Substitutions in a minibinder against a Lacal_2735 family protein

A phenylalanine near the N terminus of the target, a Lacal_2735 family protein, projected from a helix and met both helix 1 and helix 2 of an 86-residue minibinder. Around it lay a nonpolar patch, bordered largely by basic side chains. All structures and binding effects here came from evaluating computed models, and none was measured.

Target sequence: MTNRQFFDRVVQLRRFQKEYFATRSRESLQQAKALEKEIDDEIARVQKILASREQQQPPNLFNQ

Starting binder sequence: MSEEEIEELEELEEKLEEKGREIAEKYGKLPGKSQEEIAYALIKVAQAMLSFASGTEDGKYSKKEIKEALEEAMKILEELEKKLSQ

Structure prediction before any mutation:
């Protein structure tokens, strides 16, 4: 997933979450949960890649 | 959280979304070494926004914790933008 595609999906997730809070629609909740899982999975995938590459080079992360 | 606290956090979230979108559109299309730094920053944005959602839904995070996460993510984006615009 590209960085642009990832960010677009995060924005879409927030839209569904806000709609759920306003309406309590099951459809909005289901859509939000599906996107949340997709985003969580992508975050985990990317973080593993980033951590692996930093062990191959001296890291200078913004936080430890 | 009170309605006023939620509105304050939503304003911060909107600014964070705008900055994230700007960076993703301007720099996210080009292949390059910076894509990993962009990915790290956008993950921080996503995690901050999800902490807001969790705080709203089940009170898992306080307003202070959510605000700090949103502000940290914004700082990361601003520092990244400076680096990418050089």
């Amino acid at each position: 997933m590209t960085n642009r595609q990832f960010f677009d999906r995060v924005v879409q997730l927030r839209r569904f979450q806000k709609e759920y809070f306003a309406t309590r629609s099951r459809e909005s909740l289901q859509q939000a949960k599906a996107l949340e899982k997709e985003i969580d999975d992508e975050i985990a995938r990317v973080q593993k890649i980033l951590a692996s590459r930093e062990q191959q080079q001296p890291p200078n992360l913004f936080n430890q | 959280m009170s309605e006023e606290e939620i509105e304050e956090l939503e304003e911060l979230e909107e600014k964070l979304e705008e900055k994230g979108r700007e960076i993703a559109e301007k720099y996210g299309k080009l292949p390059g070494k910076s894509q990993e730094e962009i990915a790290y920053a956008l993950i921080k944005v996503a995690q901050a926004m999800l902490s807001f959602a969790s705080g709203t839904e089940d009170g898992k995070y306080s307003k202070k914790e959510i605000k700090e996460a949103l502000e940290e993510a914004m700082k990361i984006l601003e520092e990244l933008e400076k680096k990418l615009s050089q």

At the start, binder helix 2 laid L42, I43 and A46 across target F6, F7, V10, I43 and V46. On binder helix 1, E17 and R21 touched target F7, while E13 formed salt bridges with target R14 and K18. Each mutant was compared with the parent sequence, meaning the best design up to that point.

Given R21Q and I43V, the binder was predicted to bind the target better. Q21 kept the arginine's contact with target F7, reached target V11 and hydrogen-bonded to target D8. The smaller V43 covered target F6, I43 and V46 as isoleucine had. Removing a positive charge beside a basic target helix may have helped, but neither substitution was tested alone. Both entered the parent sequence.

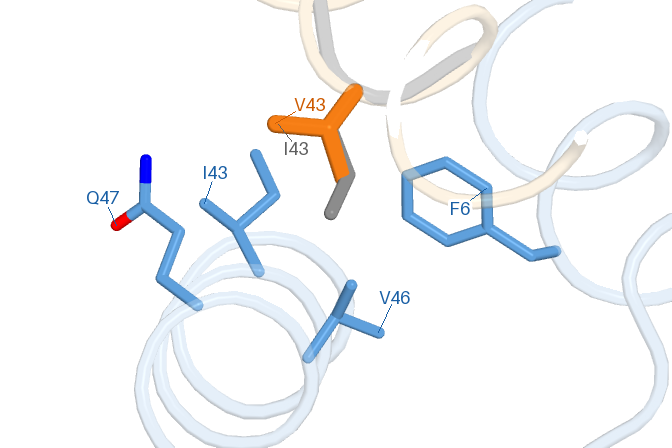
Binder I43V beside target F6, I43, V46 and Q47, with the old side chain gray, the new one orange and target residues blue. Each close-up shows one of several predicted models, with close polar atoms joined by dashes; the text goes by what most predictions agree on, which may be fewer bonds.

For A39N with T56L, computed binding was far lower. On helix 2, A39 had only grazed target N3 and V46, whereas asparagine hydrogen-bonded to the former and packed against the latter. L56 lay on target F21 as threonine had. Binder Q21 lost its bond to target D8, but the contacts did not explain so large a drop.

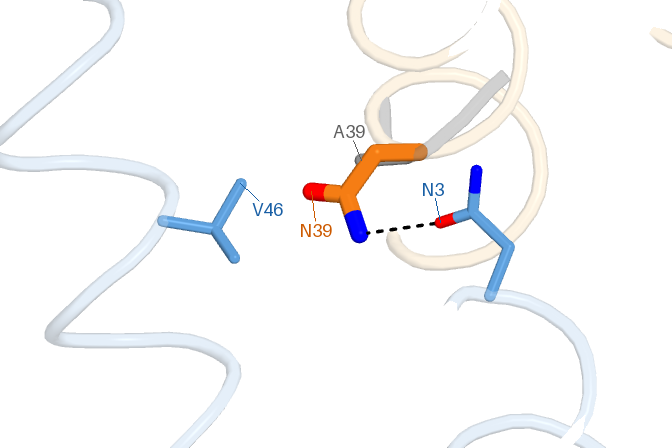
Binder A39N with target N3 and V46.

Under E25R and E36V, predicted affinity moved sharply downward. Binder E25, on helix 1, had rested against target R4, and binder E36, on helix 2, had formed a salt bridge with target R53. The mutant could not be placed reliably, so its contacts were unknown. Repulsion between the new arginine and target R4 was a plausible cause, as was loss of the bridge.

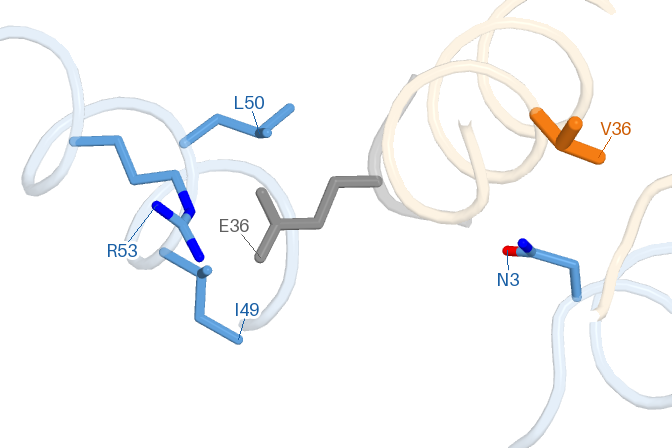
Binder E36V, laid onto the parent's pose, with target N3, I49, L50 and R53.

In the models, the G20Y mutant seemed to bind much less strongly than the parent sequence. The helix 1 glycine had just brushed target F7. Tyrosine packed against that ring, but the binder shifted, losing the E13 bridge to target K18 and the Q21 contacts with target D8 and V11. Having no side chain, glycine probably left the room that the target ring needed.

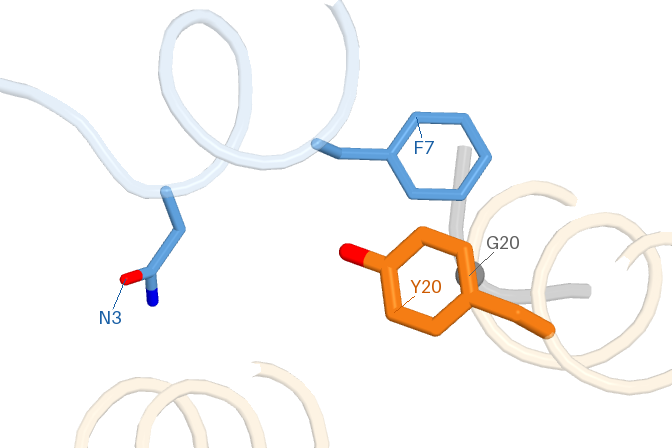
Binder G20Y with target N3 and F7.

Following L50Q, the target was predicted to be bound better than by the parent sequence. The helix 2 leucine had packed against target L13, and glutamine instead hydrogen-bonded to target Q17. This edge of the nonpolar patch apparently suited an amide, even though binder Q21 lost its bond to target D8 and binder M49 left target F7 and V10. L50Q was carried forward.

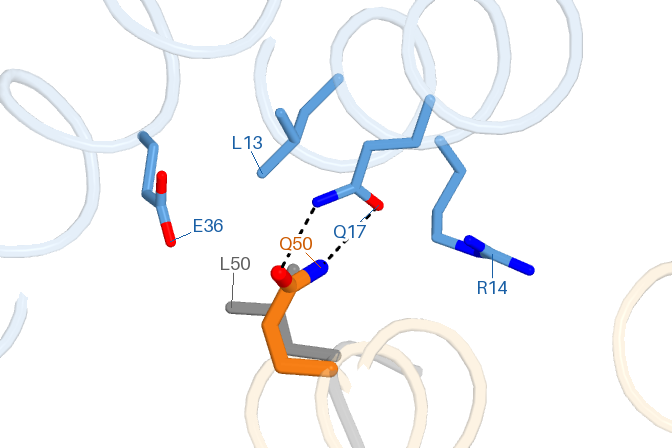
Binder L50Q with target L13, R14, Q17 and E36.

With E13D, the binder was expected to bind worse. Glutamate had lain along target R14 and bridged both it and target K18, while aspartate kept only the bridge to R14. Binder E14 took up target K18, evidently without making good the loss. Since the charge was unchanged, the shorter reach of aspartate was the likely cause.

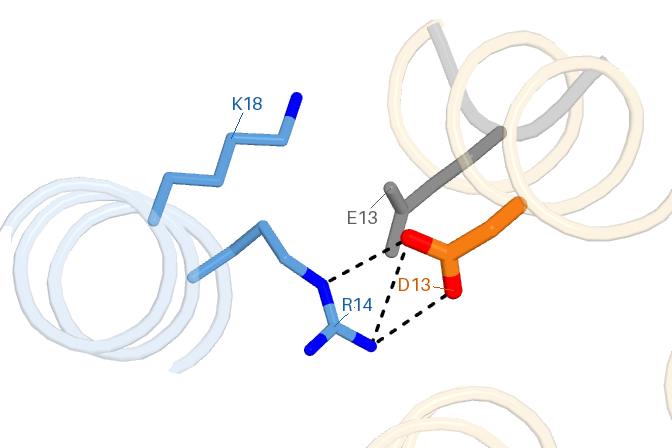
Binder E13D with target R14 and K18.

For L42Q, modelled binding was much lower. Leucine had sat among target N3, F6 and F7, in the heart of the helix 2 interface. Glutamine made only a glancing contact with target V10, and the binder adopted a different pose. Burying an amide against aromatic rings probably cost hydrogen bonds to water that the site could not replace.

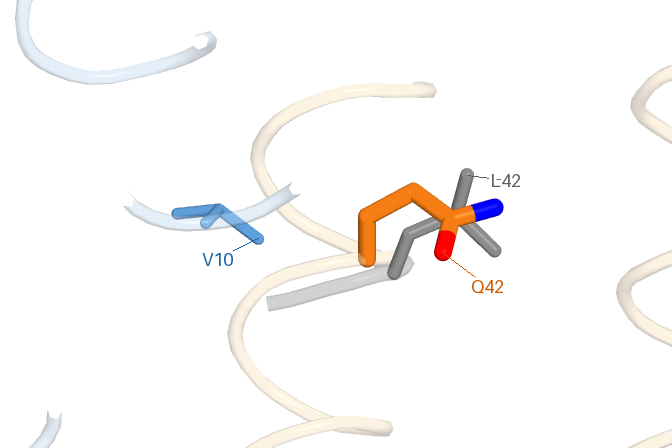
Binder L42Q near target V10, with the parent laid onto the mutant's pose.

Under Q35G and V43I, predicted affinity hardly moved. Early in helix 2, glycine lost the glutamine's side-chain hydrogen bond to target N3 but kept the backbone one, which may have been enough. Binder I43 touched target F6, I43 and V46 just as valine had. Neither substitution was retained.

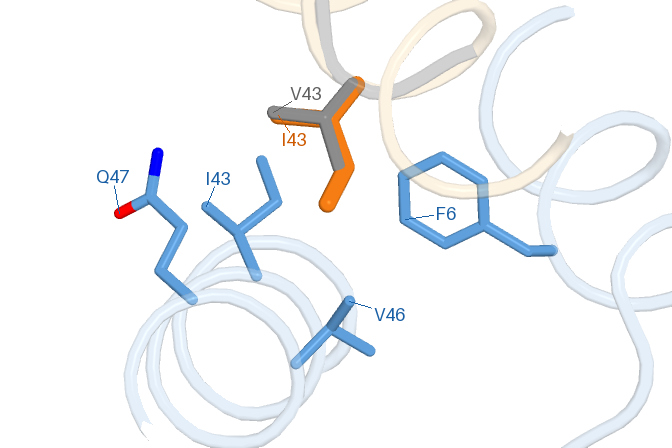
Binder V43I with target F6, I43, V46 and Q47.

The mutant carrying E13Q and A24V appeared, by computation, to bind far less strongly than the parent sequence. Neutral Q13 still lay against target R14 but had no salt bridge to it or to target K18. Further along helix 1, V24 touched target F7 where alanine had touched target R4, and binder V43 and V45 lost target F6 and F7, respectively. Both lost charge pairing and crowding near the rings could have contributed.

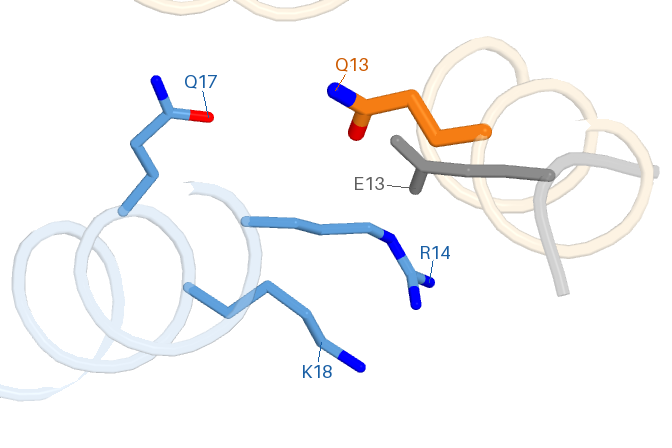
Binder E13Q with target R14, Q17 and K18.

Following E17I and V43I, the target was expected to be bound about as well as before. Binder I17 packed against target V11 as glutamate had, and position 43 again kept its partners. The glutamate's methylene groups may already have supplied the nonpolar contact useful there. The parent sequence stayed unchanged.

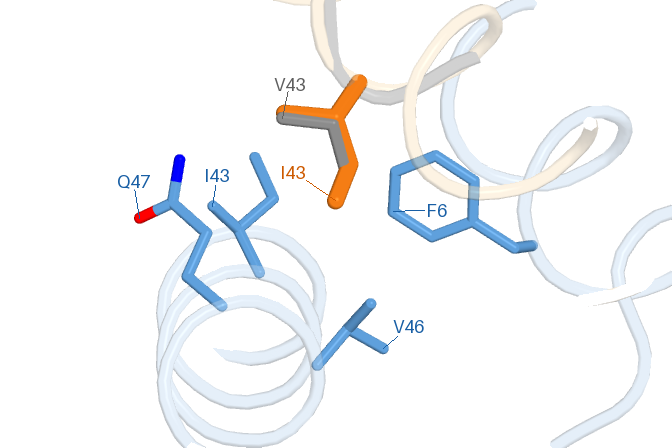
Binder V43I among target F6, I43, V46 and Q47.

Given G20F and Q21D, the binder was predicted to bind far worse. F20 pressed against target F7, which glycine had scarcely reached. D21 exchanged the glutamine's packing on target F7 and V11 for a salt bridge with target R4. As with G20Y, binder E13 lost its bridge to target K18, suggesting that a ring at position 20 displaced helix 1, although the aspartate's share could not be separated.

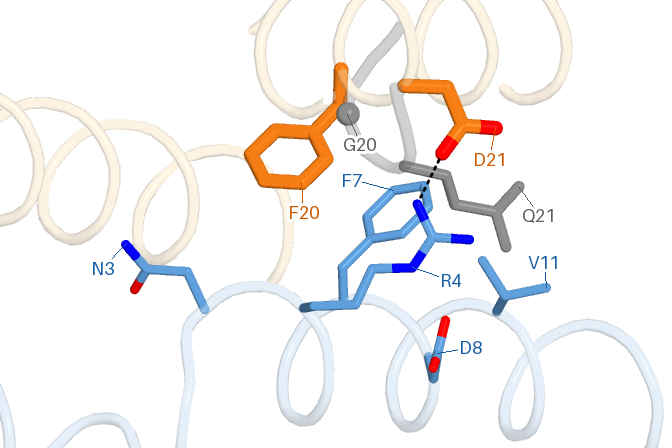
Binder G20F and Q21D with target N3, R4, F7, D8 and V11.

For Y40E with S51M, computed binding was higher. On helix 2, E40 packed against target L50 as tyrosine had, and position 51 made no consistent target contact as either serine or methionine. Binder E10 gained contact with target K18, and binder A24 with target N3. Extra negative charge may have suited the basic site, and methionine generally favors a helix more than serine does, but the contacts did not settle the cause. Both substitutions joined the parent sequence.

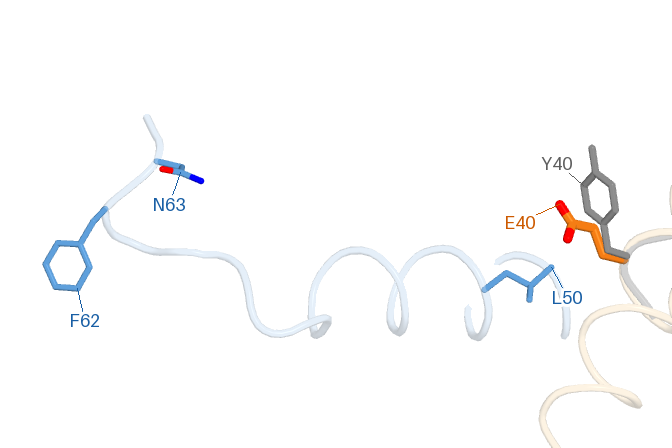
Binder Y40E with target L50, F62 and N63.

Under L42H and A53L, modelled affinity fell steeply. H42 kept the leucine's neighbors, target N3, F6 and F7, but offered them a more polar side chain. Late in helix 2, A53 had skimmed target R14, Q17 and F21, whereas L53 packed against target Y20, F21 and L29. Binder E13 lost its bridges to target R14 and K18. Polarity at 42, bulk at 53 or both may have been responsible.

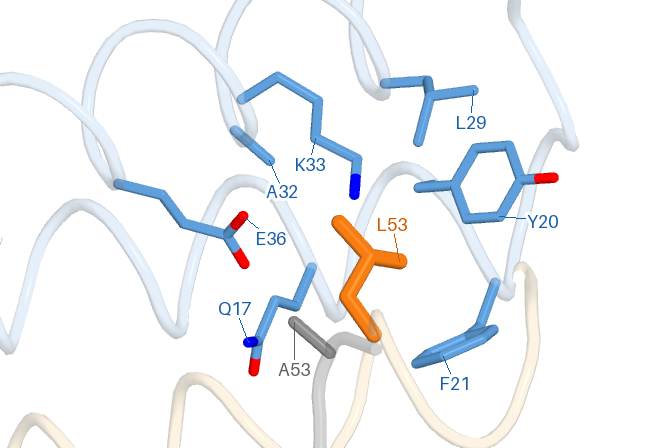
Binder A53L near target Q17, Y20, F21 and L29, with the parent laid onto the mutant's pose.

The I38D mutant seemed in the predictions to bind much less strongly than the parent sequence. The helix 2 isoleucine had packed against target N3, and with aspartate no dependable arrangement of the complex emerged. A short, charged side chain probably could not replace that packing, and may also have unsettled the binder's own helix.

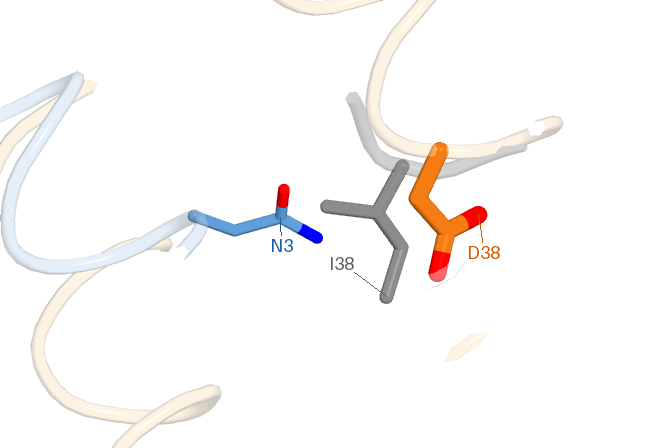
Binder I38D with target N3.

Following Q50A and F52L, the target was predicted to be bound about as well as by the parent sequence. Alanine gave up the hydrogen bond to target Q17 and found no lasting partner, while nearby position 52 only brushed target R14 before and after. The bond therefore looked dispensable, and the earlier gain from L50Q may have owed something to removing leucine. This pair was not kept.

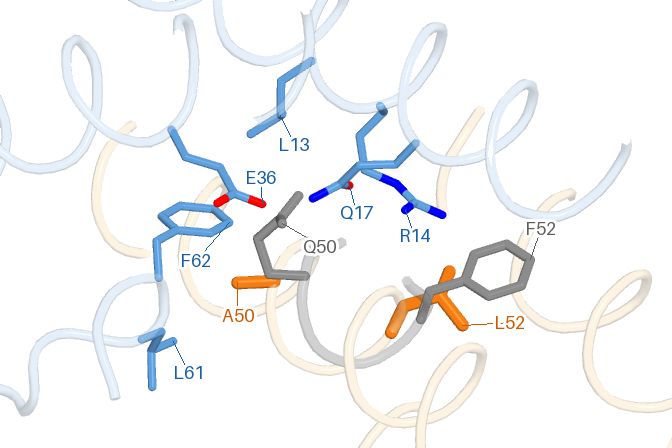
Binder Q50A and F52L with target L13, R14, Q17, E36, L61 and F62.

Given E36I, the binder was expected to bind about the same. Isoleucine lost the salt bridge to target R53 but packed against target I49, L50 and R53, apparently an even trade, and it was not adopted. This tolerance cast suspicion on E25R in the earlier pair with E36V, though valine was never tested alone.

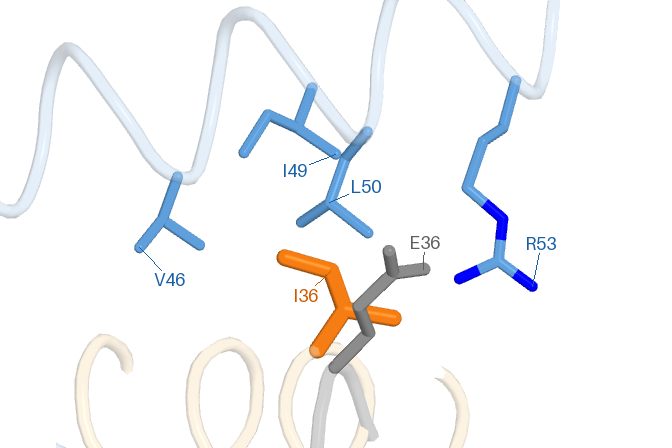
Binder E36I with target V46, I49, L50 and R53.

For K33Y with V43Y, predicted binding was lower. Position 33, early in helix 2, had no persistent target contact in either form. Y43 kept target F6 and I43 but exchanged target V46 for I39, while binder E10 lost target K18 and binder A24 lost target N3 and R4. The ring may have been too large for a spot that accepted valine and isoleucine, although its effect was not isolated.

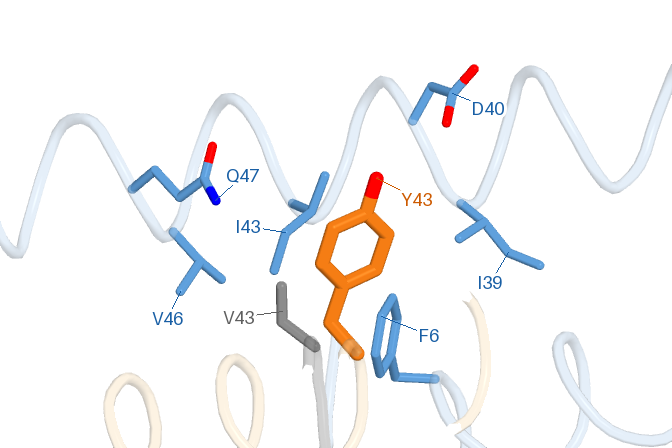
Binder V43Y with target F6, I39, D40, I43, V46 and Q47.

Under K33E, computed affinity stayed about level. Lysine had held no regular partner, and glutamate came only into marginal contact with target R53. The position probably lay too far out for a charge reversal to matter, and the substitution was set aside.

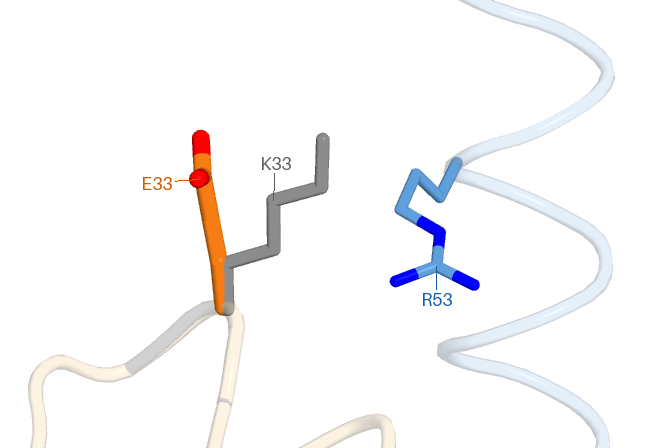
Binder K33E with target R53.

The best design overall carried R21Q, Y40E, I43V, L50Q and S51M. It was predicted to bind far better than the starting design, and its interface was modelled with confidence.

Final binder sequence: MSEEEIEELEELEEKLEEKGQEIAEKYGKLPGKSQEEIAEALVKVAQAMQMFASGTEDGKYSKKEIKEALEEAMKILEELEKKLSQ

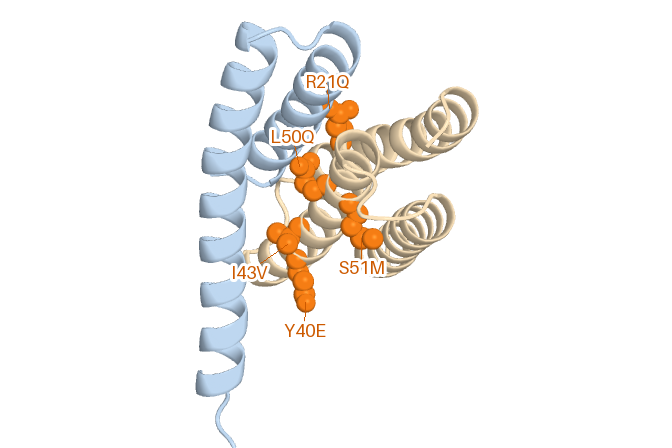
The whole final complex, with the target pale blue, the binder pale orange and side chains that differ from the start as orange spheres.

Taken together, the predictions favored an aliphatic center on binder helix 2: leucine at 42 against target F6 and F7, isoleucine at 38 beside target N3, and valine or isoleucine at 43 against target F6, I43 and V46. On helix 1 they favored glycine at 20, leaving space for target F7, and glutamate at 13, long enough to bridge target R14 and K18. The best design also set glutamines at 21 and 50 opposite target D8 and Q17, and glutamates at 25, 36 and 57 opposite target R4, R53 and R24. Its E40 and M51 were favored as a pair, while binder positions 17, 33, 35, 36 and 52 each tolerated some change.

The predictions argued against aromatic rings at binder position 20, a polar side chain at 42, aspartate at 38 and a shortened acid at 13. On the weaker evidence of paired substitutions, they also discouraged a neutral residue at 13, a positive charge at 25, and added bulk at 24, 39 or 53, as well as a ring at 43.